# Redesigning a minibinder for a bacterial ATPase domain

The target is a bacterial histidine kinase/HSP90-like ATPase domain-containing protein.

Target sequence: MSAKSIHLNASMKYWDEFIAFIDEVCATTDLSSTKSYRLKLAAEELLSNIVRSSESNCEVTGLLSSLELSSRVVIEKDSHSLEVLFSDNAPQFDPQFDQRDTPSHIEHHVSARPIGGLGLYLVQDSVDAISYEFVDGRNRYMLMMELEPIPQ

Starting binder: MSKKKKKKLKERYKFTEKRFKRSVEHFEFLINAGEVTDKEIELFLLNRPEFIEELKQIKKELKK

A model of the two together, with the target as the first chain:
Amino acid sequence: MSAKSIHLNASMKYWDEFIAFIDEVCATTDLSSTKSYRLKLAAEELLSNIVRSSESNCEVTGLLSSLELSSRVVIEKDSHSLEVLFSDNAPQFDPQFDQRDTPSHIEHHVSARPIGGLGLYLVQDSVDAISYEFVDGRNRYMLMMELEPIPQ
Amino acid sequence: MSKKKKKKLKERYKFTEKRFKRSVEHFEFLINAGEVTDKEIELFLLNRPEFIEELKQIKKELKK
């Protein structure tokens, strides 16, 4: 599958369009059903964080962020994967995925955590790999799912 | 509260409801497929109050 993309304001108004893009990526890529639902769970949580932040900031500044979603299938040597890229022009926000410490137990006090913070742990645990960078004034989040090996 | 602000809050409520429903549907599939760990169940359940508190907050604001 070739790369595909959409680029729209990060707004509740376009939620259905972003969701349709994610659903189409899952439907047209050779993901297992389990990985498809894991990707949807993660991508929609990440998407919602971006949209909510954009809407909140818009109430102060009058400007919505823009968000580009794109996907590509990567085929290299013994590797076959789907990459979904989120690229937004919101203020820099590093989720610190590489410094994760997933809550170790249910005894973590939920009331002591900021609203929305636990969603990023769920995103991280749902996908096969995740990364973040801030480049050219944009936050870039990459979700990766391993695909079935191509028969030799 | 202005008519425009009230309309925006109603949009946020509907938006949050849709997100909640979809996340539950996705996770239910994973549970039914037997593809989740105890840790993942804990993370998902801890994430649910965040949706509920957001909905409660919006309803509270709409009453003003």

Every structure here, and every verdict on binding, is a computational prediction rather than a measurement.

## Trial 1

The binder takes Glu11Met in its first helix and Leu46Trp in its second, where the old side chains only graze target Met12 and Leu118, respectively.

The ranking is essentially unchanged, so the starting design remains the reference. Met11 settles against target Met12, and Trp46 against Pro103 and Leu118, but the extra packing brings no predicted advantage.

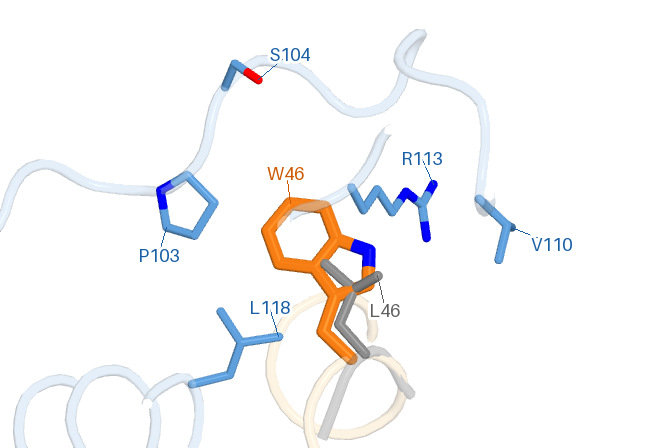
Leu46Trp near target Pro103 and Leu118, with the old side chain gray, the new one orange and target residues blue. Throughout, dashed lines are the polar contacts of just the one model drawn; some don't hold up in repeat predictions, and the text doesn't count them.

## Trial 2

This trial combines Phe15Leu, Ser23Lys, Phe29Asp and Lys39Ser. On the target, Phe15 rests against Met12, Trp15, Val51 and Arg52; Ser23 skims Leu41; Phe29 covers Ser33 and Tyr37; and Lys39 touches Thr102.

The modelled interface deteriorates. The binder shifts, Leu15 loses target Val51 and Arg52, and Asp29 loses Ser33. Removing aromatic surface may cost more than Lys23's salt bridge to target Glu45 and Ser39's hydrogen bond to Asp125 return.

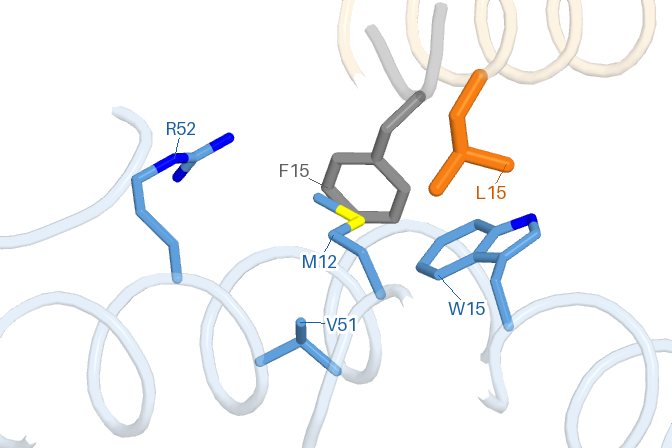
Phe15Leu beside target Met12, Trp15, Val51 and Arg52.

## Trial 3

Next come Phe15Trp, Glu35Ala, Glu40Arg and Phe51Gln. Phe15 occupies the patch around target Met12. In the binder's loop, Glu35 touches target Thr34 and makes a backbone hydrogen bond with Arg38. Glu40 pairs with that same arginine, and Phe51 brushes target Glu45.

The design ranks higher and becomes the reference. Binder Trp15 keeps the phenylalanine's partners and adds target Ser48. Arg40, although near target Arg38, forms a salt bridge and a backbone hydrogen bond with Asp125. Ala35 retains only Thr34, and Gln51 has no lasting partner. The larger ring and the new charge pair are plausible contributors, though neither is tested alone.

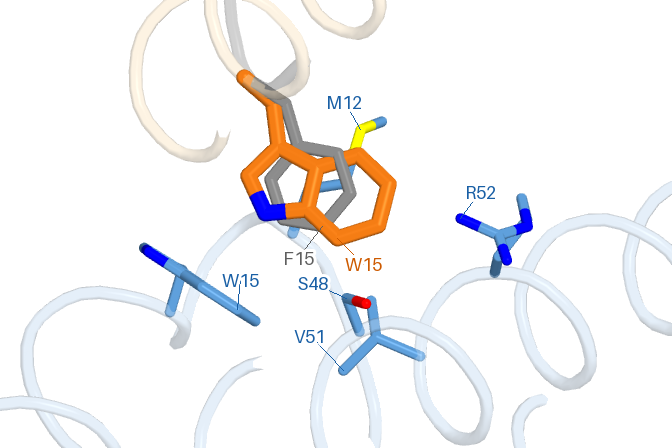
Phe15Trp among target Met12, Trp15, Ser48, Val51 and Arg52.

## Trial 4

The substitutions are Arg22Tyr, Phe29Leu, Leu30Ile and Glu42Ile. Arg22 forms salt bridges with target Asp23 and Glu44, while Phe29 and Leu30 together cover the target's Ser33, Thr34, Tyr37 and Arg38. Glu42 makes no steady contact.

This variant underperforms in silico. Tyr22 packs against target Ile19, Lys40 and Glu44 and hydrogen-bonds to Asp23, but cannot offer these acids a positive charge. Leu29 and Ile30 also let go of target Ser33 and Thr34, and Ile42 stays unengaged. Lost charge pairing and thinner packing could both matter.

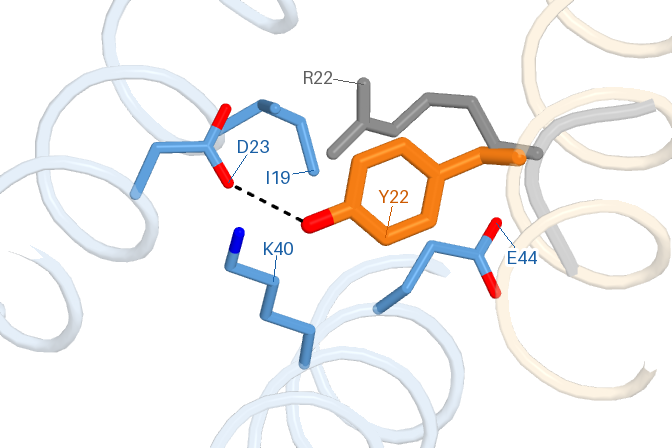
Arg22Tyr with target Ile19, Asp23, Lys40 and Glu44.

## Trial 5

Arg12Tyr, Trp15Tyr, Arg22Glu and Asn47Val arrive together. Binder Arg12 and Trp15 both lean on target Met12, Arg22 pairs with Asp23 and Glu44, and Asn47 hydrogen-bonds to Glu45.

The design ranks far lower. Its placement is too uncertain to read new contacts from, although putting a glutamate where the target presents acids is chemically suspect.

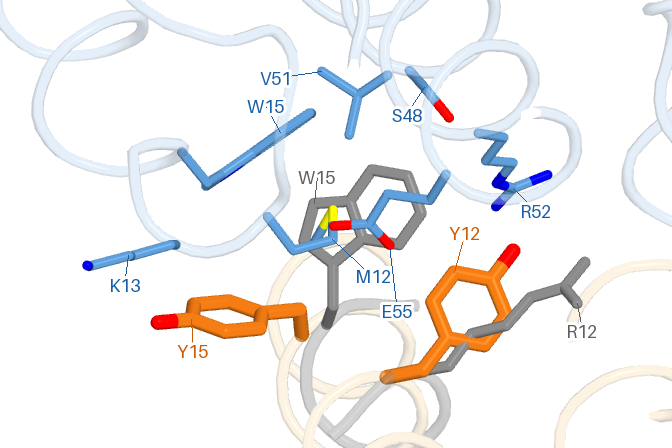
Trp15Tyr and Arg12Tyr, shown with target residues including Met12, Trp15 and Arg52.

## Trial 6

His26Ile replaces a histidine that lies against target Tyr37, Lys40 and Leu41 and hydrogen-bonds to Glu44. Ala35Asp changes the loop residue touching target Thr34.

The modelled interface holds level, and the reference stays. Ile26 preserves the packing without the hydrogen bond, while Asp35 gains a salt bridge to target Arg38. These changes may offset each other, or both may be minor.

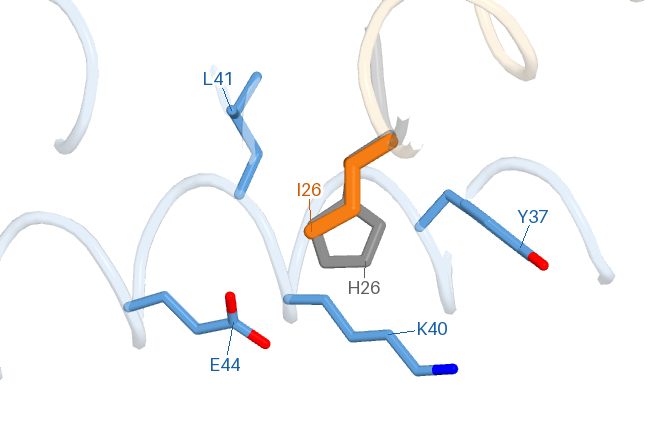
His26Ile against target Tyr37, Lys40, Leu41 and Glu44.

## Trial 7

Lys18Tyr removes a salt bridge to target Asp16, and Phe29Met replaces the ring spanning target Ser33, Thr34 and Tyr37.

The ranking barely moves, and neither is kept. Tyr18 finds target Trp15, while Met29 holds only Tyr37. Both positions appear to have some latitude.

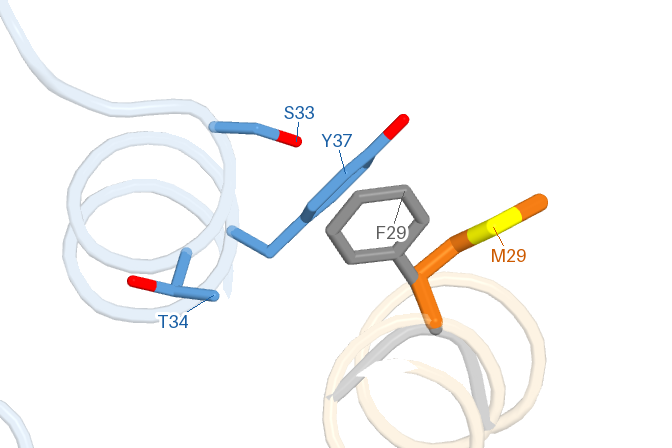
Phe29Met beside target Ser33, Thr34 and Tyr37.

## Trial 8

His26Ile returns, now with Asn47Arg. The histidine sits by target Tyr37, Lys40, Leu41 and Glu44, and the asparagine hydrogen-bonds to target Glu45.

The modelled interface improves, making this the reference. Ile26 packs as it did in trial 6. Arg47 forms a salt bridge with target Glu45 and lies against Leu118, despite the like charge of nearby Arg52. Since the earlier Ile26 design gained nothing, the arginine is the likelier contributor, with a charged tip for the acid and a long stem for the leucine.

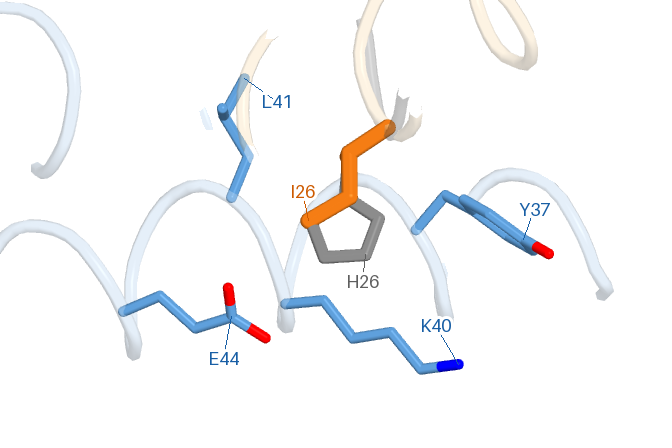
His26Ile with target Tyr37, Lys40, Leu41 and Glu44.

## Trial 9

This trial makes Trp15Tyr, Phe29Leu, Arg40Lys and Leu46Phe. Binder Trp15 spans the patch from target Met12 to Arg52, Phe29 covers Ser33, Thr34 and Tyr37, Arg40 pairs with Asp125, and Leu46 grazes Leu118.

The result underperforms by a wide margin in silico. Lys40 preserves the Asp125 pairing and Phe46 packs against target Ile106 and Leu118, but Leu29 keeps only Tyr37 and Tyr15 only Met12. Binder Lys8 and Arg12 also lose their hold, suggesting that the tryptophan helps seat this end of the helix.

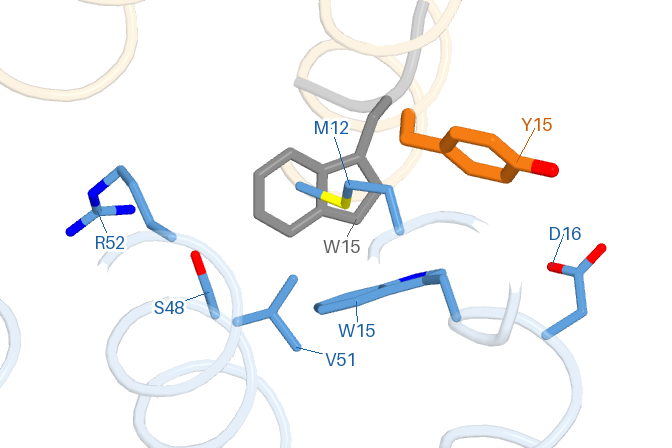
Trp15Tyr near target Met12, Trp15, Val51 and Arg52.

## Trial 10

Pro49Ala and Glu50Gln alter neighbors in the binder's second helix. Pro49 has no steady partner, whereas Glu50 touches target Gly116 and Leu118.

The pair ranks higher and is carried into the reference. Ala49 remains unengaged, Gln50 keeps only Leu118, and binder Arg47 now reaches target Leu122. The contacts explain little. Removing proline may steady the helix, or a neutral glutamine may sit more comfortably beside the leucine.

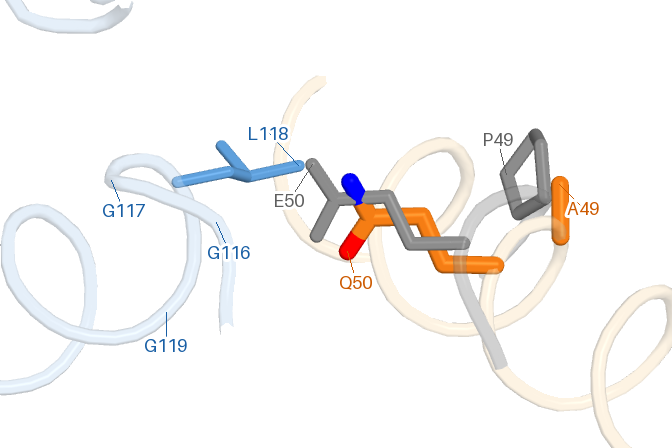
Glu50Gln and Pro49Ala beside target Gly116, Gly117, Leu118 and Gly119.

## Trial 11

Trp15Phe and Arg40Glu restore starting residues, alongside Lys39Glu and Arg47Lys. Binder Trp15 fills the target's Met12 patch, Lys39 skims Tyr121, Arg40 pairs with Asp125, and Arg47 engages Glu45, Leu118 and Leu122.

The modelled interface deteriorates. Phe15 misses target Ser48 and Arg52, and Glu39 only brushes Pro103. Glu40 regains target Arg38 but faces the negative Asp125. Lys47 loses the arginine's salt bridge and packing, so charge alone seems insufficient there. Several of these losses could contribute.

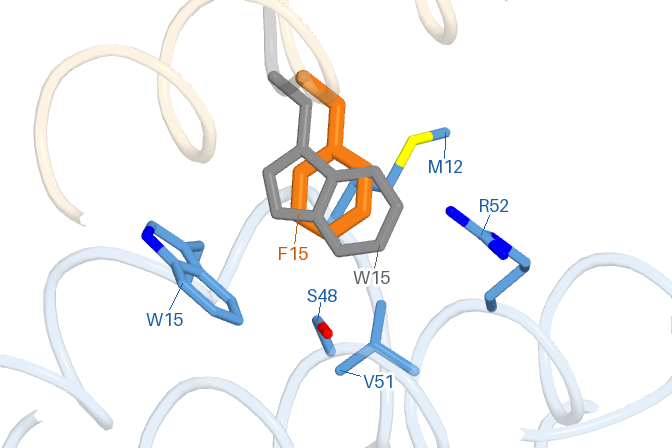
Trp15Phe among target Met12, Trp15, Ser48, Val51 and Arg52.

## Trial 12

Lys8Arg changes a residue that touches target Met12 and pairs with Glu55. Phe44Tyr modifies a ring in faint contact with target Leu41 and Leu122.

The design ranks about level, leaving the reference in place. Arg8 forms salt bridges with target Glu55 and Glu59, and Tyr44 sits closer to the leucines. However, Arg8 gives up Met12 and binder Arg47 packs less against Glu45, perhaps cancelling the gains.

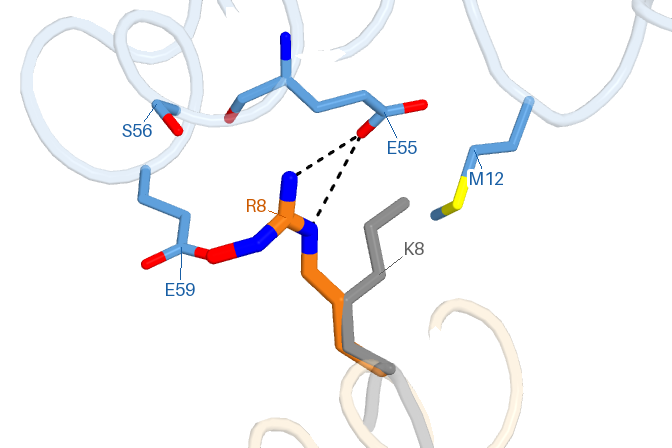
Lys8Arg with target Met12, Glu55, Ser56 and Glu59.

## Trial 13

Trp15Arg replaces the ring nestled among target Met12, Trp15, Ser48, Val51 and Arg52. It comes with Lys39Phe, at a position grazing target Tyr121.

The ranking falls sharply. Phe39 packs against target Pro103 and Asp125, but Arg15 reaches only Met12, through packing and a backbone hydrogen bond. Contacts from binder Lys8, Glu11 and Arg12 also fall away. A flexible, charged chain is probably a poor replacement for a broad ring on this partly hydrophobic patch.

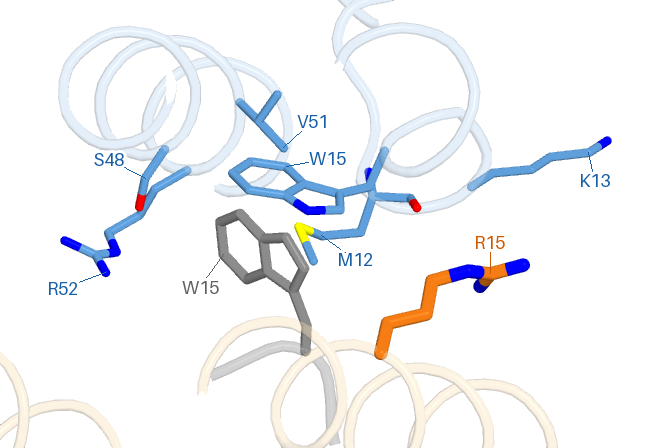
Trp15Arg near target Met12, Trp15, Val51 and Arg52.

## Trial 14

Glu11Ala trims a side chain resting on target Met12, and Val36Ala trims a loop residue with no regular partner.

The predicted outcome is much the same, so neither is adopted. Ala11 scarcely reaches Met12 and Ala36 stays out of contact, suggesting that neither original side chain is essential.

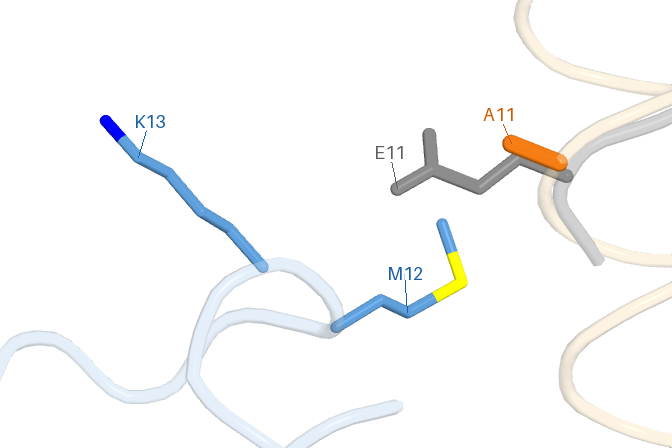
Glu11Ala beside target Met12 and Lys13.

## Trial 15

The binder receives Glu11Leu, Lys18Tyr, Phe44Tyr and Arg47Phe. On the target, Glu11 touches Met12, Lys18 pairs with Asp16, Phe44 skims Leu41 and Leu122, and Arg47 links Glu45 with Leu118 and Leu122.

The modelled interface deteriorates badly. Phe47 still touches target Glu45 and Leu122 but loses the salt bridge and Leu118, while Leu11 disengages. Tyr18 and Tyr44 pack as they did in earlier, neutral trials, so suspicion falls mainly on positions 47 and 11.

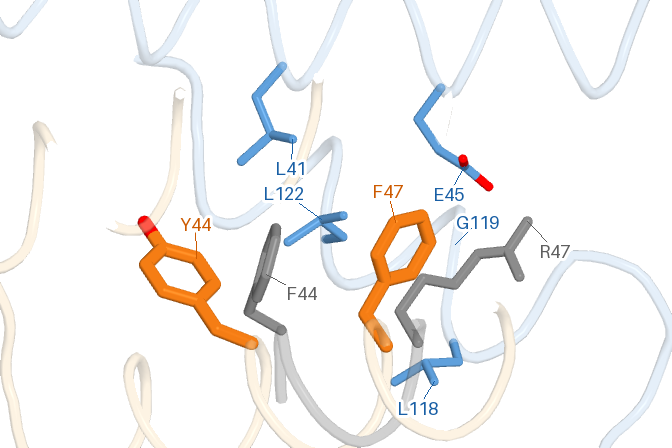
Arg47Phe and Phe44Tyr with target Leu41, Glu45, Leu118 and Leu122.

## Trial 16

Arg22Lys swaps a residue that rests on target Ile19 and pairs with Asp23 and Glu44. Leu46Phe enlarges one that grazes target Leu118.

This design ranks lower. Phe46 spreads across target Ile106, Val110, Arg113 and Leu118, while binder Arg47 loses Leu118. Lys22 makes no lasting contact, suggesting that the acids need arginine's reach and broad, hydrogen-bonding tip as well as its charge.

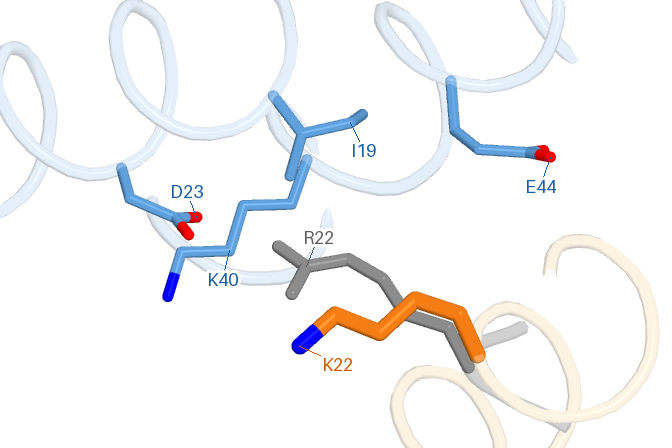
Arg22Lys beside target Ile19, Asp23, Lys40 and Glu44.

## Trial 17

Glu11Leu is now paired with Arg22Asp. Glu11 touches target Met12, and Arg22 bridges target Asp23 and Glu44.

The variant underperforms heavily in silico. Leu11 keeps Met12, but Asp22 forfeits the salt bridges and places a negative charge near target Glu44. Binder Lys18 also loses Asp16. Charge reversal is the likeliest cause, although the leucine is not cleared.

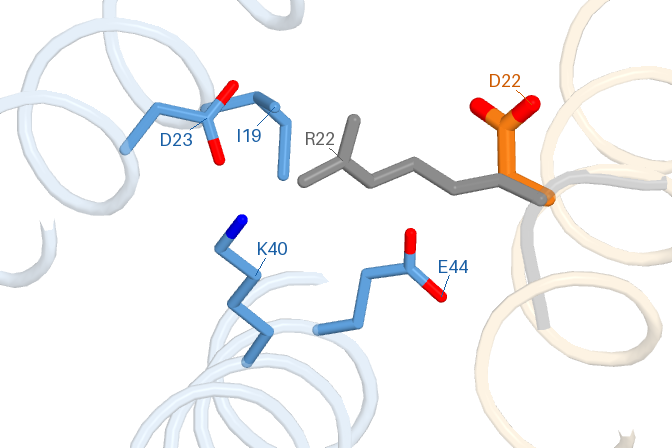
Arg22Asp with target Ile19, Asp23, Lys40 and Glu44.

## Trial 18

This trial introduces Lys8Leu, Arg19Ile, Arg22Phe and Phe44His. On the target, Lys8 meets Met12 and Glu55, Arg19 lies against Trp15 and Ser48, Arg22 pairs with Asp23 and Glu44, and Phe44 brushes Leu41 and Leu122.

It ranks far below the reference. Leu8 disengages, Ile19 packs against target Met12, Trp15 and Glu44, Phe22 against Ile19 and Glu44, and His44 against the leucines. Nonpolar contact apparently cannot replace the first helix's lost salt bridges.

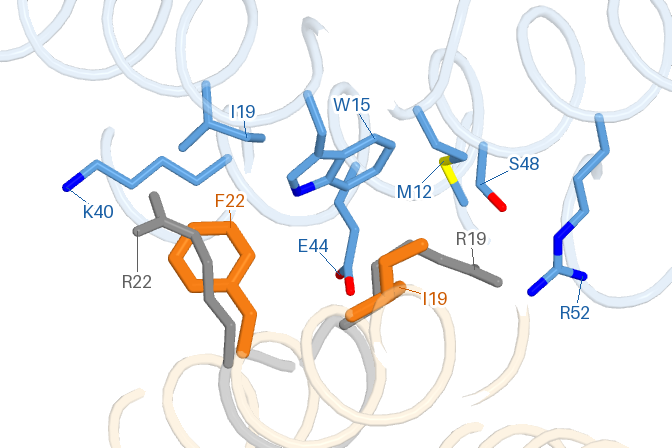
Arg19Ile and Arg22Phe near target Met12, Trp15, Ile19 and Glu44.

## Trial 19

Arg40Gln neutralizes the partner of target Asp125, and Ile52Lys changes a residue with no steady target contact.

The modelled interface holds steady, and the reference is retained. Lys52 finds no partner. Gln40 keeps the hydrogen bond to Asp125's backbone, losing both the salt bridge and the like-charge encounter with target Arg38. A positive charge here therefore seems optional.

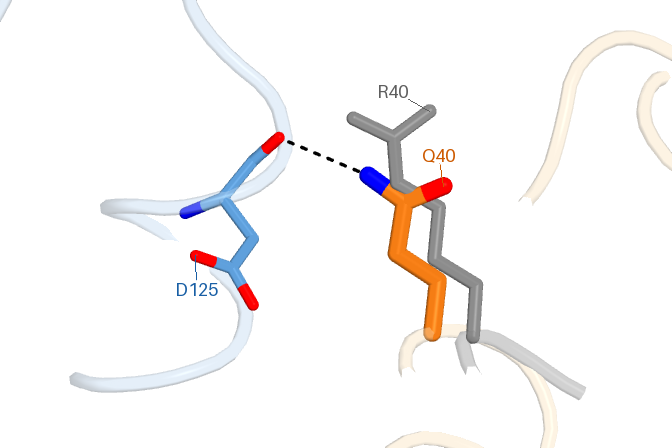
Arg40Gln beside target Asp125.

## The final design

The best design comes from trial 10 and carries Phe15Trp, His26Ile, Glu35Ala, Glu40Arg, Asn47Arg, Pro49Ala, Glu50Gln and Phe51Gln. It ranks far above the start, with a confidently predicted interface.

Final sequence: MSKKKKKKLKERYKWTEKRFKRSVEIFEFLINAGAVTDKRIELFLLRRAQQIEELKQIKKELKK

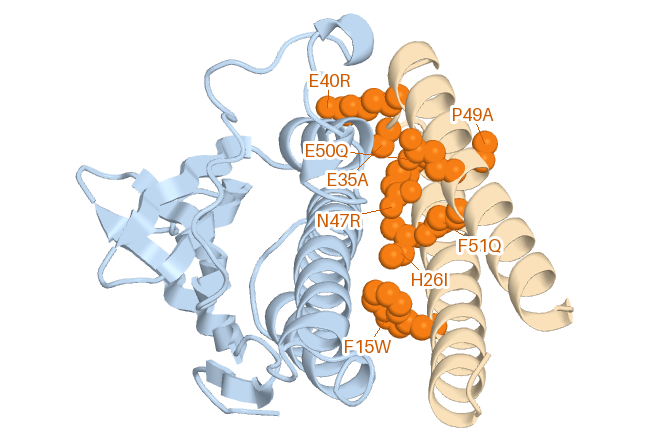
The final complex, with the target pale blue, the binder pale orange and side chains that differ from the start as orange spheres.

## What this target wants

The predictions favor three main anchors on the binder, though the evidence comes from combined substitutions. Position 15 suits tryptophan, whose broad ring covers target Met12, Trp15, Ser48, Val51 and Arg52. Position 22 suits arginine, pairing with target Asp23 and Glu44. Position 47 also suits arginine, which pairs with target Glu45 while lying along Leu118 and Leu122.

Around these, the models favor keeping hydrophobic side chains at binder positions 26, 29 and 30 over target Tyr37, and at 43 against Leu118, Tyr121 and Leu122. Position 40 accepts arginine or glutamine as a hydrogen-bond donor to target Asp125's backbone. Alanine at 49 with glutamine at 50 is preferred to the original pair.

The predictions argue against smaller or charged residues at binder position 15, acids or aromatics at 22, and treating lysine as equivalent to arginine at 22 or 47. Extra bulk at 39, 44 or 46 adds contacts, but no design carrying it ranks higher.